Fitting a nanobody to a DUF3211 protein

How can a binder grip exposed β-strands where charged side chains lie among greasy ones? It must cover the nonpolar surface while giving any buried polar group a partner. That is the problem posed by this site on a DUF3211 domain-containing protein from Thermofilum sp.

Target sequence: MQNFRLANPEALVDIYRRVAQEAAPAKNVSRGGADLRKLDEAGSNLELVITYVYKPGRFAKEKTVVAVVPVKRAENGVFVGEVGATVIRVLSMKKGNLEEEWSGSLEEAKAQLPEVVGAFEADMEALTKTLSKRS

Starting nanobody (VHH): QVQLQESGGGLVQPGGSLRLSCAASGTSSRLFLAGWYRQAPGKERELVASIIGGGNTNYAESVEGRFTISRDNVKNTLYLQMNSLKPEDTAMYYCRDYLAKSWGQGTQVTVSS

This is the structural model for those sequences.
Amino acid sequence: MQNFRLANPEALVDIYRRVAQEAAPAKNVSRGGADLRKLDEAGSNLELVITYVYKPGRFAKEKTVVAVVPVKRAENGVFVGEVGATVIRVLSMKKGNLEEEWSGSLEEAKAQLPEVVGAFEADMEALTKTLSKRS
Amino acid sequence: QVQLQESGGGLVQPGGSLRLSCAASGTSSRLFLAGWYRQAPGKERELVASIIGGGNTNYAESVEGRFTISRDNVKNTLYLQMNSLKPEDTAMYYCRDYLAKSWGQGTQVTVSS
Repeated sequence: MQNFRLANPEALVDIYRRVAQEAAPAKNVSRGGADLRKLDEAGSNLELVITYVYKPGRFAKEKTVVAVVPVKRAENGVFVGEVGATVIRVLSMKKGNLEEEWSGSLEEAKAQLPEVVGAFEADMEALTKTLSKRS
Repeated sequence: QVQLQESGGGLVQPGGSLRLSCAASGTSSRLFLAGWYRQAPGKERELVASIIGGGNTNYAESVEGRFTISRDNVKNTLYLQMNSLKPEDTAMYYCRDYLAKSWGQGTQVTVSS
């Protein structure tokens, strides 16, 4: 999985939203949204947070799947999105509460959530392609 | 570190309305995955309403049609509009940011004649 790079991380969510509109995900997956989180005061460690809504089967509970992509400032000032280091978190309703059911690496999630990981990987490929054209 | 502060609670008569607010500060979280919970005396804390990024909302059956969750991304504030209040809505109301796994301190809502 290729990393993406950009100079201005503030634009990242808007760019993601535009590229994500270009393809429908699998029929049991929809997109929930995206946000950019700042993890330190310096703004050098960010996270791109993307959500999907996943229904694994007709009688199964709907789940919110959260992809957390690290976005870090490199030595040259350009921000690098480390797509391969994505952490996947799965939230579902338990006893009337939205709780984290599972979390793992992108590789671990491929086995359990192939439709969602497929949608995520397609979104990241489109994002990386779009950002490489702007460099 | 997200810091959450609830406000807008109070004493209200049955059938009345209140609007709760939850302000987020500290980190740059925009309450992207967030919700309102409540806890009545002697009961477990329960989910009242949640909102995820992109505006998807979920409600407890007991409040659906009466309560509305919303978010103001400019003010970084989560709201709960509570209409047609009933005595059984009496509880301490808490805001939660799911990504930060943090809670506010709560605001009391009391519905009584």

All structures and outcomes here come from computation, not from experiment. Numbering is sequential along each chain, rather than by an antibody scheme. Every edit is to the binder, and each variant is compared with the reference, the best design so far.

What comes of S to G at position 28 with Y to E at position 98? In CDR1, S28 hydrogen-bonds to the backbone of target K38; in CDR3, Y98 rests against target L98.

Prediction: The variant outperforms the start in silico and becomes the reference. G28 hydrogen-bonds through its backbone to target R37 and K38, E98 still meets target L98, and binder T27 gains target D40 and E41. Glycine may let the loop approach the strand more closely, though neither edit is isolated.

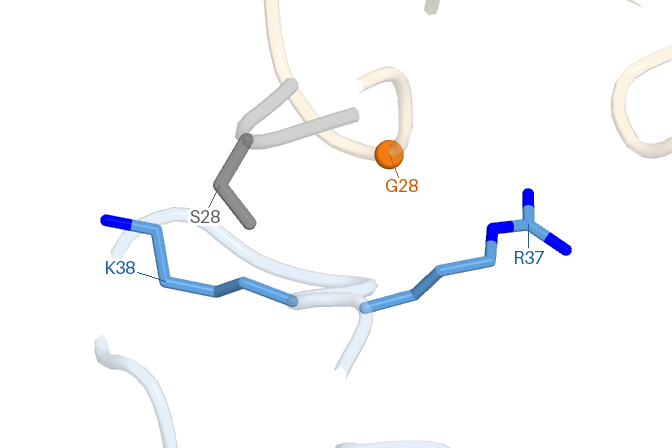
S to G at position 28, old binder overlaid on the new pose, with the old side chain gray, the new residue orange and target R37 and K38 blue. Here and below, any dashes link polar atoms that lie close in one sampled model; the description keeps to bonds found in a majority of the models.

What about G to K at position 28 with L to Y at position 33? G28 bonds to target R37 and K38, while L33, also in CDR1, touches target L91.

Prediction: Predicted affinity decreases sharply, and no reliable pose emerges. Lysine beside two basic target residues may be repelled, or either larger side chain may crowd the interface.

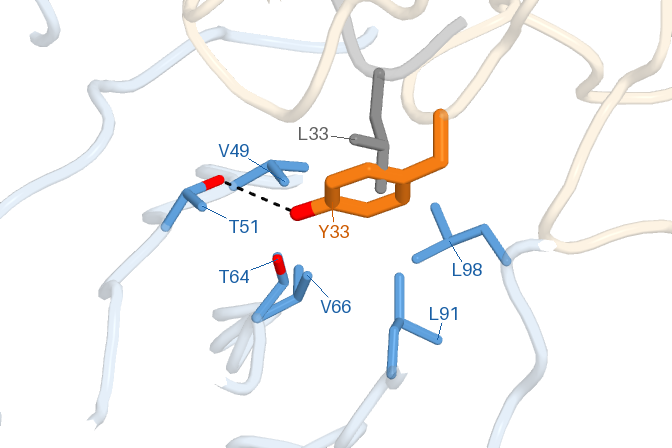
L to Y at position 33, near target T51, V66 and L91.

How does G to S at position 28 fare with E to D at position 98? The glycine bonds to the target strand, and the glutamate meets target L98.

Prediction: The modelled interaction gets much weaker. D98 keeps its contact, but S28 only grazes target R37 and K38. Binder T27 loses target D40 and E41, and binder R30 loses its salt bridge to target D35, suggesting that CDR1 has loosened.

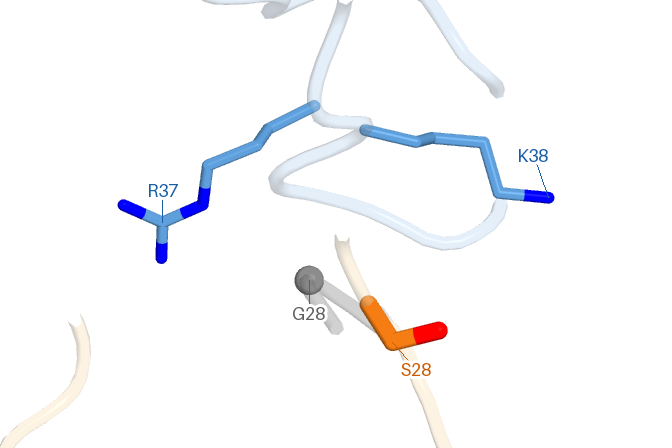
G to S at position 28, beside target R37 and K38.

Suppose G to P at position 28 accompanies G to L at position 54? G28 holds target R37 and K38; G54, in CDR2, skims target G32 and G33.

Prediction: This pair is expected to hurt badly and yields no dependable pose. Proline lacks an amide hydrogen and restricts the backbone, which could disrupt the strand bonds, though leucine may contribute too.

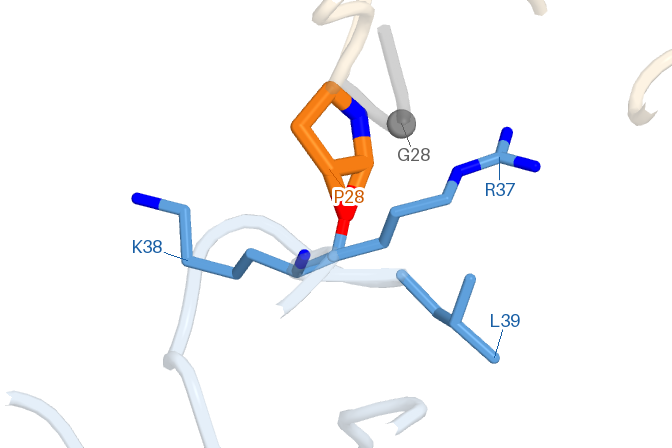
G to P at position 28, alongside target R37, K38 and L39.

What follows from F to L at position 32 with G to F at position 54? In CDR1, F32 covers target G33, A34, D35, V49 and T51; G54 lies lightly against target G32 and G33.

Prediction: The variant heavily underperforms in silico. L32 misses target V49 and T51, F54 merely brushes target G32, and binder T27 and L99 shed contacts despite gains at binder R30 and L33. Leucine is probably a poor substitute for the broad ring.

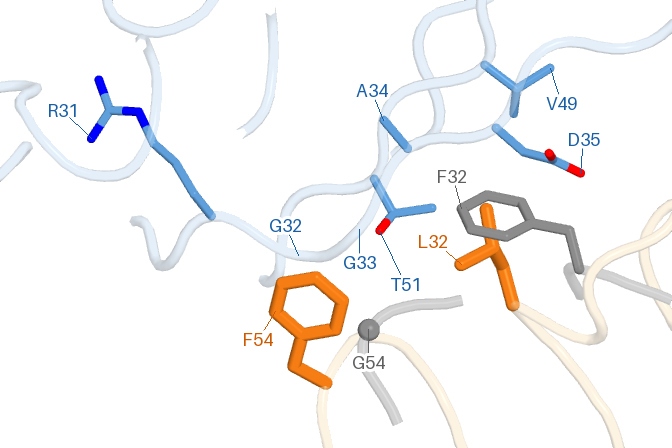
F to L at position 32 and G to F at position 54, around target G32, G33, V49 and T51.

And I to L at position 52 with E to Y at position 98? I52, in CDR2, contacts target T64, and E98 contacts target L98.

Prediction: Predicted affinity increases, and both edits enter the reference. The restored Y98 meets target L98 and adds a backbone hydrogen bond to target R89. L52 only grazes target T64 and L98, while binder L33 shifts from target L91 to V66. A ring plausibly suits the target's leucine better than a carboxylate does, but the edits share the credit.

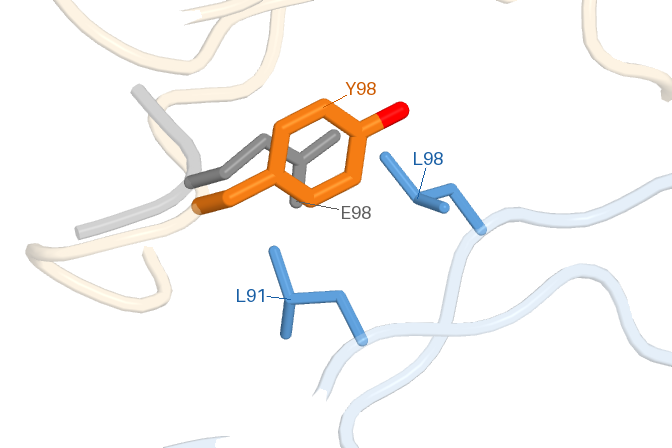
E to Y at position 98, beside target L91 and L98.

Where do G to Y at position 53 and K to H at position 101 lead? G53, in CDR2, skims target G32, G33 and T51. K101, in CDR3, forms a salt bridge with target E100 near the like-charged target R89.

Prediction: The variant falls far behind in silico, without a trustworthy pose. Tyrosine may lack room, and mostly neutral histidine would likely forfeit the salt bridge.

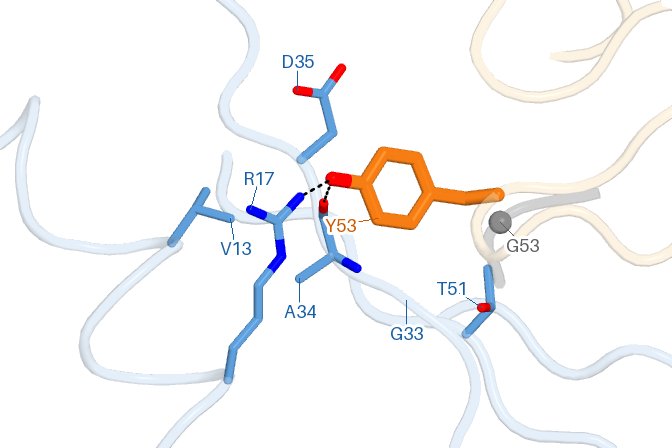
G to Y at position 53, near target G33, A34, D35 and T51.

What of G to P at position 53 plus L to P at position 99? G53 lightly meets the target. L99, in CDR3, lies against target R37 and V49, its backbone bonding to target R89.

Prediction: The modelled interaction weakens drastically, and placement is uncertain. Either proline could distort its loop, and P99 cannot donate a backbone hydrogen bond.

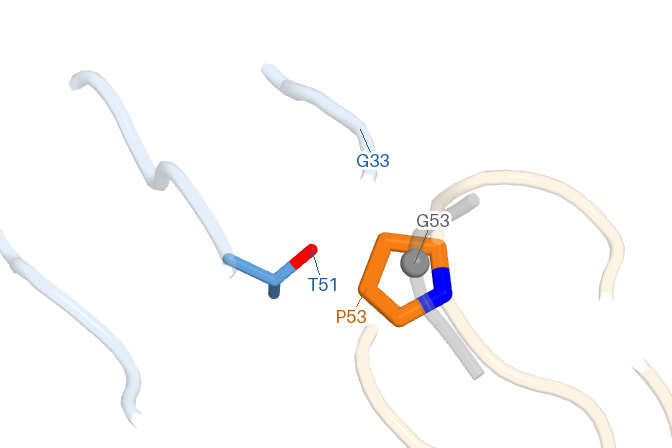
G to P at position 53, overlaid on the earlier pose, with target G33 and T51.

How about L to T at position 33 with L to F at position 99? The first leucine touches target T51 and V66, the second target R37 and V49.

Prediction: Predicted affinity drops steeply, with no convincing pose. Threonine offers less nonpolar surface and phenylalanine may be too bulky; their effects cannot be separated.

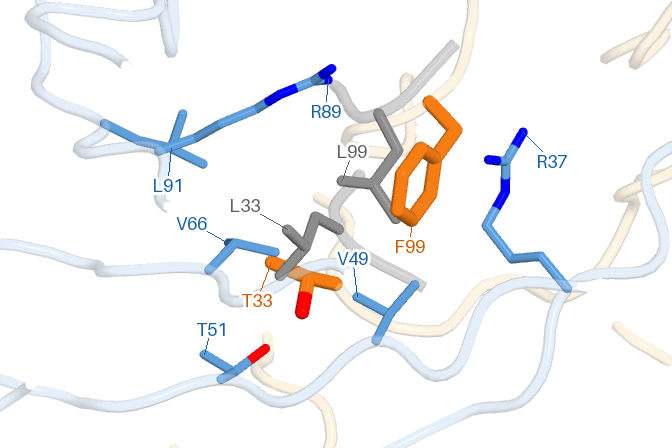
L to F at position 99 and L to T at position 33, among target R37, V49, T51 and V66.

What does G to W at position 28 do alone? The glycine supplies backbone bonds to target R37 and K38.

Prediction: It is expected to hurt greatly. W28 contacts target L36 instead, binder T27 loses target L39 and D40, and binder R30 loses its salt bridge. The large ring apparently displaces the loop.

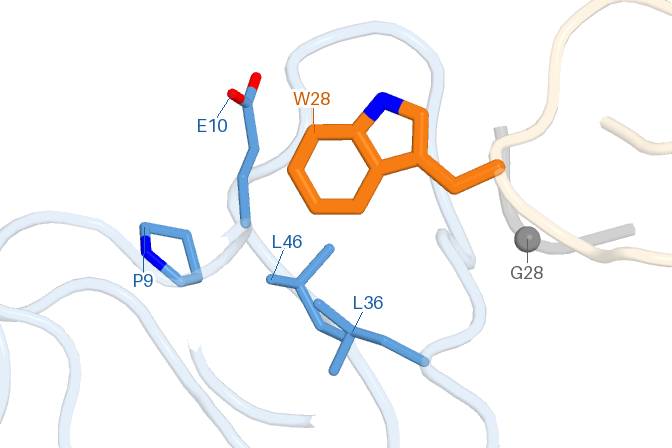
G to W at position 28, old binder overlaid on the new pose, with target P9, E10, L36 and L46.

Now consider T to E at position 27 with L to Q at position 99: what changes? T27, in CDR1, touches target L39 and D40; L99 sits against target R37 and V49.

Prediction: The variant underperforms severely in silico and finds no credible pose. Glutamate may repel target D40, while glutamine puts a polar amide at a nonpolar contact.

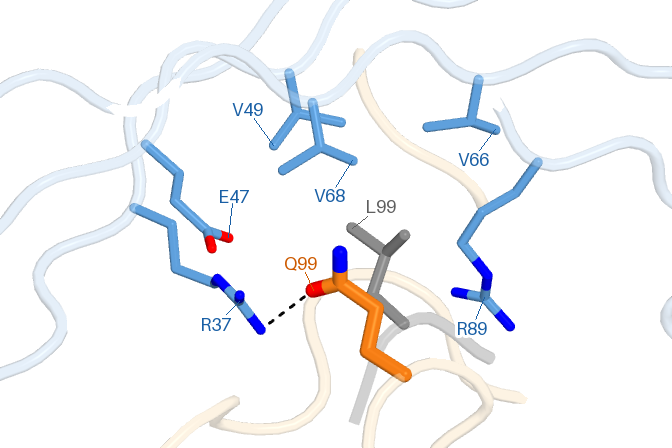
L to Q at position 99, near target R37, V49 and R89.

What happens with G to L at position 28 and R to M at position 30? G28 bonds to the target strand; R30, in CDR1, lies along target D35 and R37 and pairs with the aspartate's charge.

Prediction: The modelled interaction becomes far weaker. L28 touches target K38, L39 and D40 without the backbone bonds, M30 only brushes target R37, and binder T27 loses its contacts. Greasy contact seemingly cannot replace these polar links.

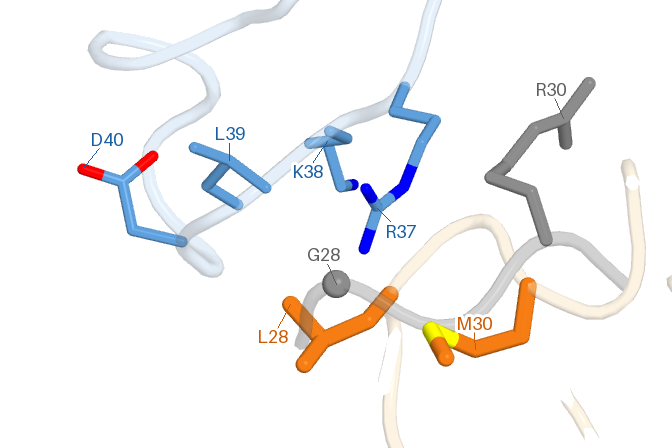
G to L at position 28 and R to M at position 30, old binder overlaid on the new pose, with target R37 through D40.

What results from G to V at position 53 with A to L at position 100? G53 skims target G32, G33 and T51, and A100, in CDR3, grazes target R37.

Prediction: Predicted affinity falls a long way, leaving the pose unresolved. Light contact need not mean spare room, and either enlargement could clash.

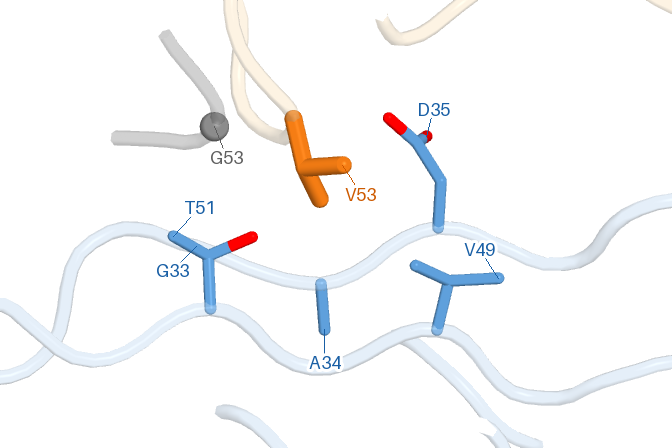
G to V at position 53, near target G33, D35 and T51.

How does L to V at position 99 compare? The leucine contacts target R37 and V49 and bonds through its backbone to target R89.

Prediction: The modelled interaction gets stronger, making this the reference. V99 keeps the same partners, so contacts do not explain the gain. A compact, β-branched side chain may fit more easily or favor an extended backbone.

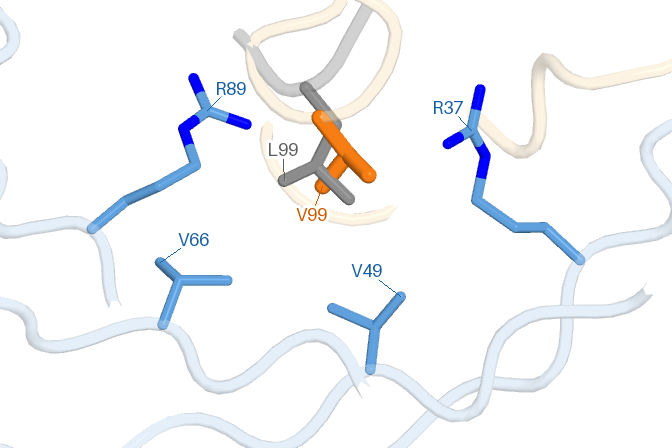
L to V at position 99, among target R37, V49, V66 and R89.

What if N to R at position 56 joins V to L at position 99? N56, in CDR2, has no lasting target contact; V99 meets target R37, V49 and R89.

Prediction: The variant underperforms in silico. R56 reaches target V53 and forms a salt bridge with target E62. L99 retains valine's partners, but binder K101 no longer rests against target R89. Undoing the valine edit is the likely cost.

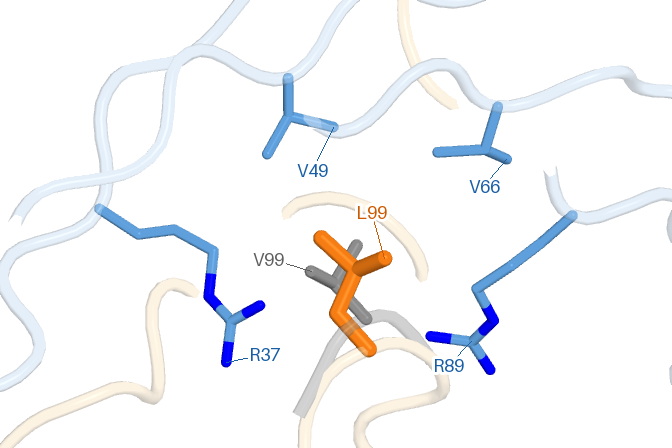
V to L at position 99, with target R37, V49, V66 and R89.

What is the effect of F to M at position 32? The ring spans target G33, A34, D35, V49 and T51.

Prediction: Predicted affinity decreases greatly, although M32 touches the same residues. Contacts alone miss the difference; a flat, rigid ring probably covers this surface better than a flexible chain.

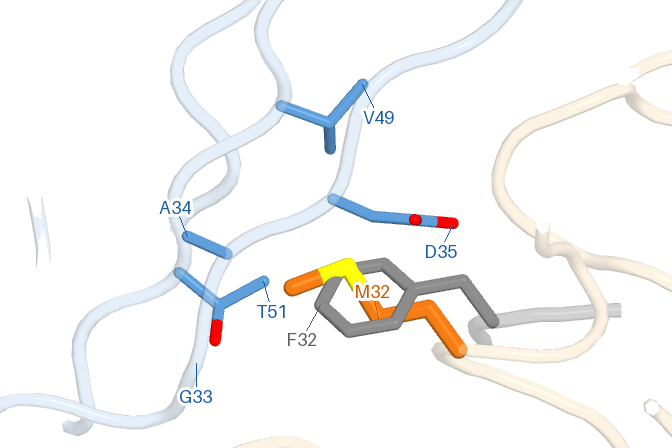
F to M at position 32, over target G33, A34, D35, V49 and T51.

And N to R at position 56 by itself? The asparagine has no steady partner on the target.

Prediction: Predicted affinity is about unchanged, so the reference stands. R56 again reaches target V53 and E62, and binder L52, G54 and Y98 gain contacts. An exposed salt bridge may only repay the cost of shedding water. This also points to L99 as the liability in the earlier pairing.

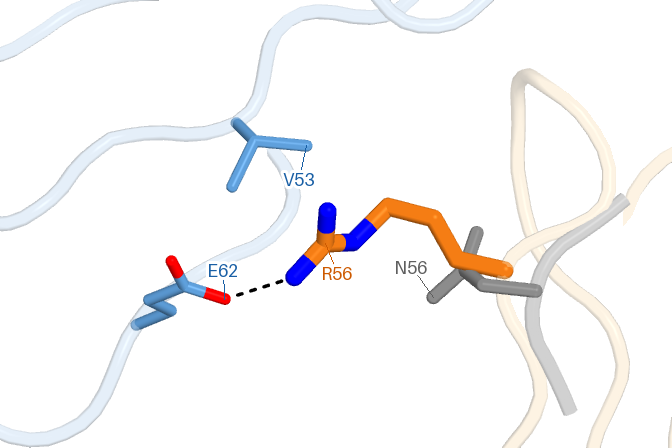
N to R at position 56, beside target V53 and E62.

What does Y to Q at position 98 bring? The tyrosine rests against target L98, with a backbone bond to target R89.

Prediction: The edit is expected to hurt considerably. Q98 preserves both contacts, so the cause is unclear, though an amide presumably covers leucine less well than a ring.

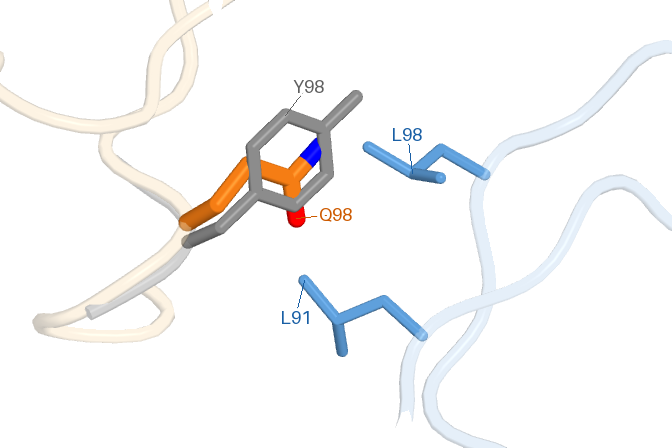
Y to Q at position 98, near target L91 and L98.

The best design overall carries S to G at position 28, I to L at position 52 and L to V at position 99. It far outperforms the start in silico, with a confidently modelled interface.

Final sequence: QVQLQESGGGLVQPGGSLRLSCAASGTGSRLFLAGWYRQAPGKERELVASILGGGNTNYAESVEGRFTISRDNVKNTLYLQMNSLKPEDTAMYYCRDYVAKSWGQGTQVTVSS

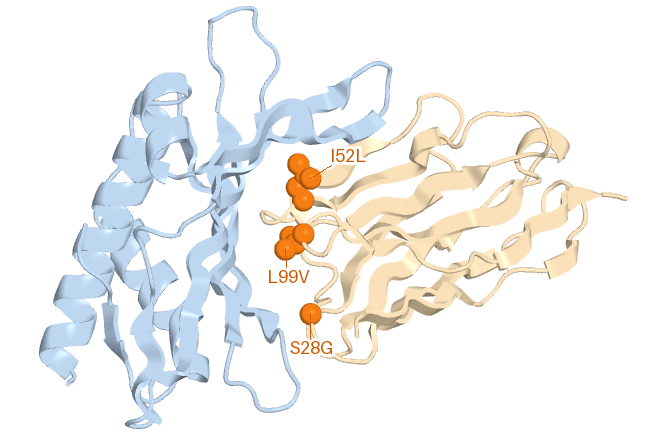
The final complex, target pale blue and binder pale orange, with side chains that differ from the start as orange spheres.

So what does this target want? In CDR1, the predictions favor glycine at 28 for backbone bonds to target R37 and K38, and an aromatic ring at 32 over target G33 to D35, V49 and T51. In CDR3, they favor compact, nonpolar valine at 99 and tyrosine at 98 against target L98, both with backbone bonds to target R89.

Supporting contacts, never edited alone, come from binder T27 by target D40, R30 paired with target D35, L33 against target T51 and V66, and K101 paired with target E100. The binder's unedited framework L47 meets target M93 and N97.

The predictions argue against side chains at binder position 28, against flexible replacements for the rings at 32 and 98 and, on evidence from paired edits only, against bulk or proline at 53, 54 and 99. An extra salt bridge from position 56 brings no clear predicted benefit.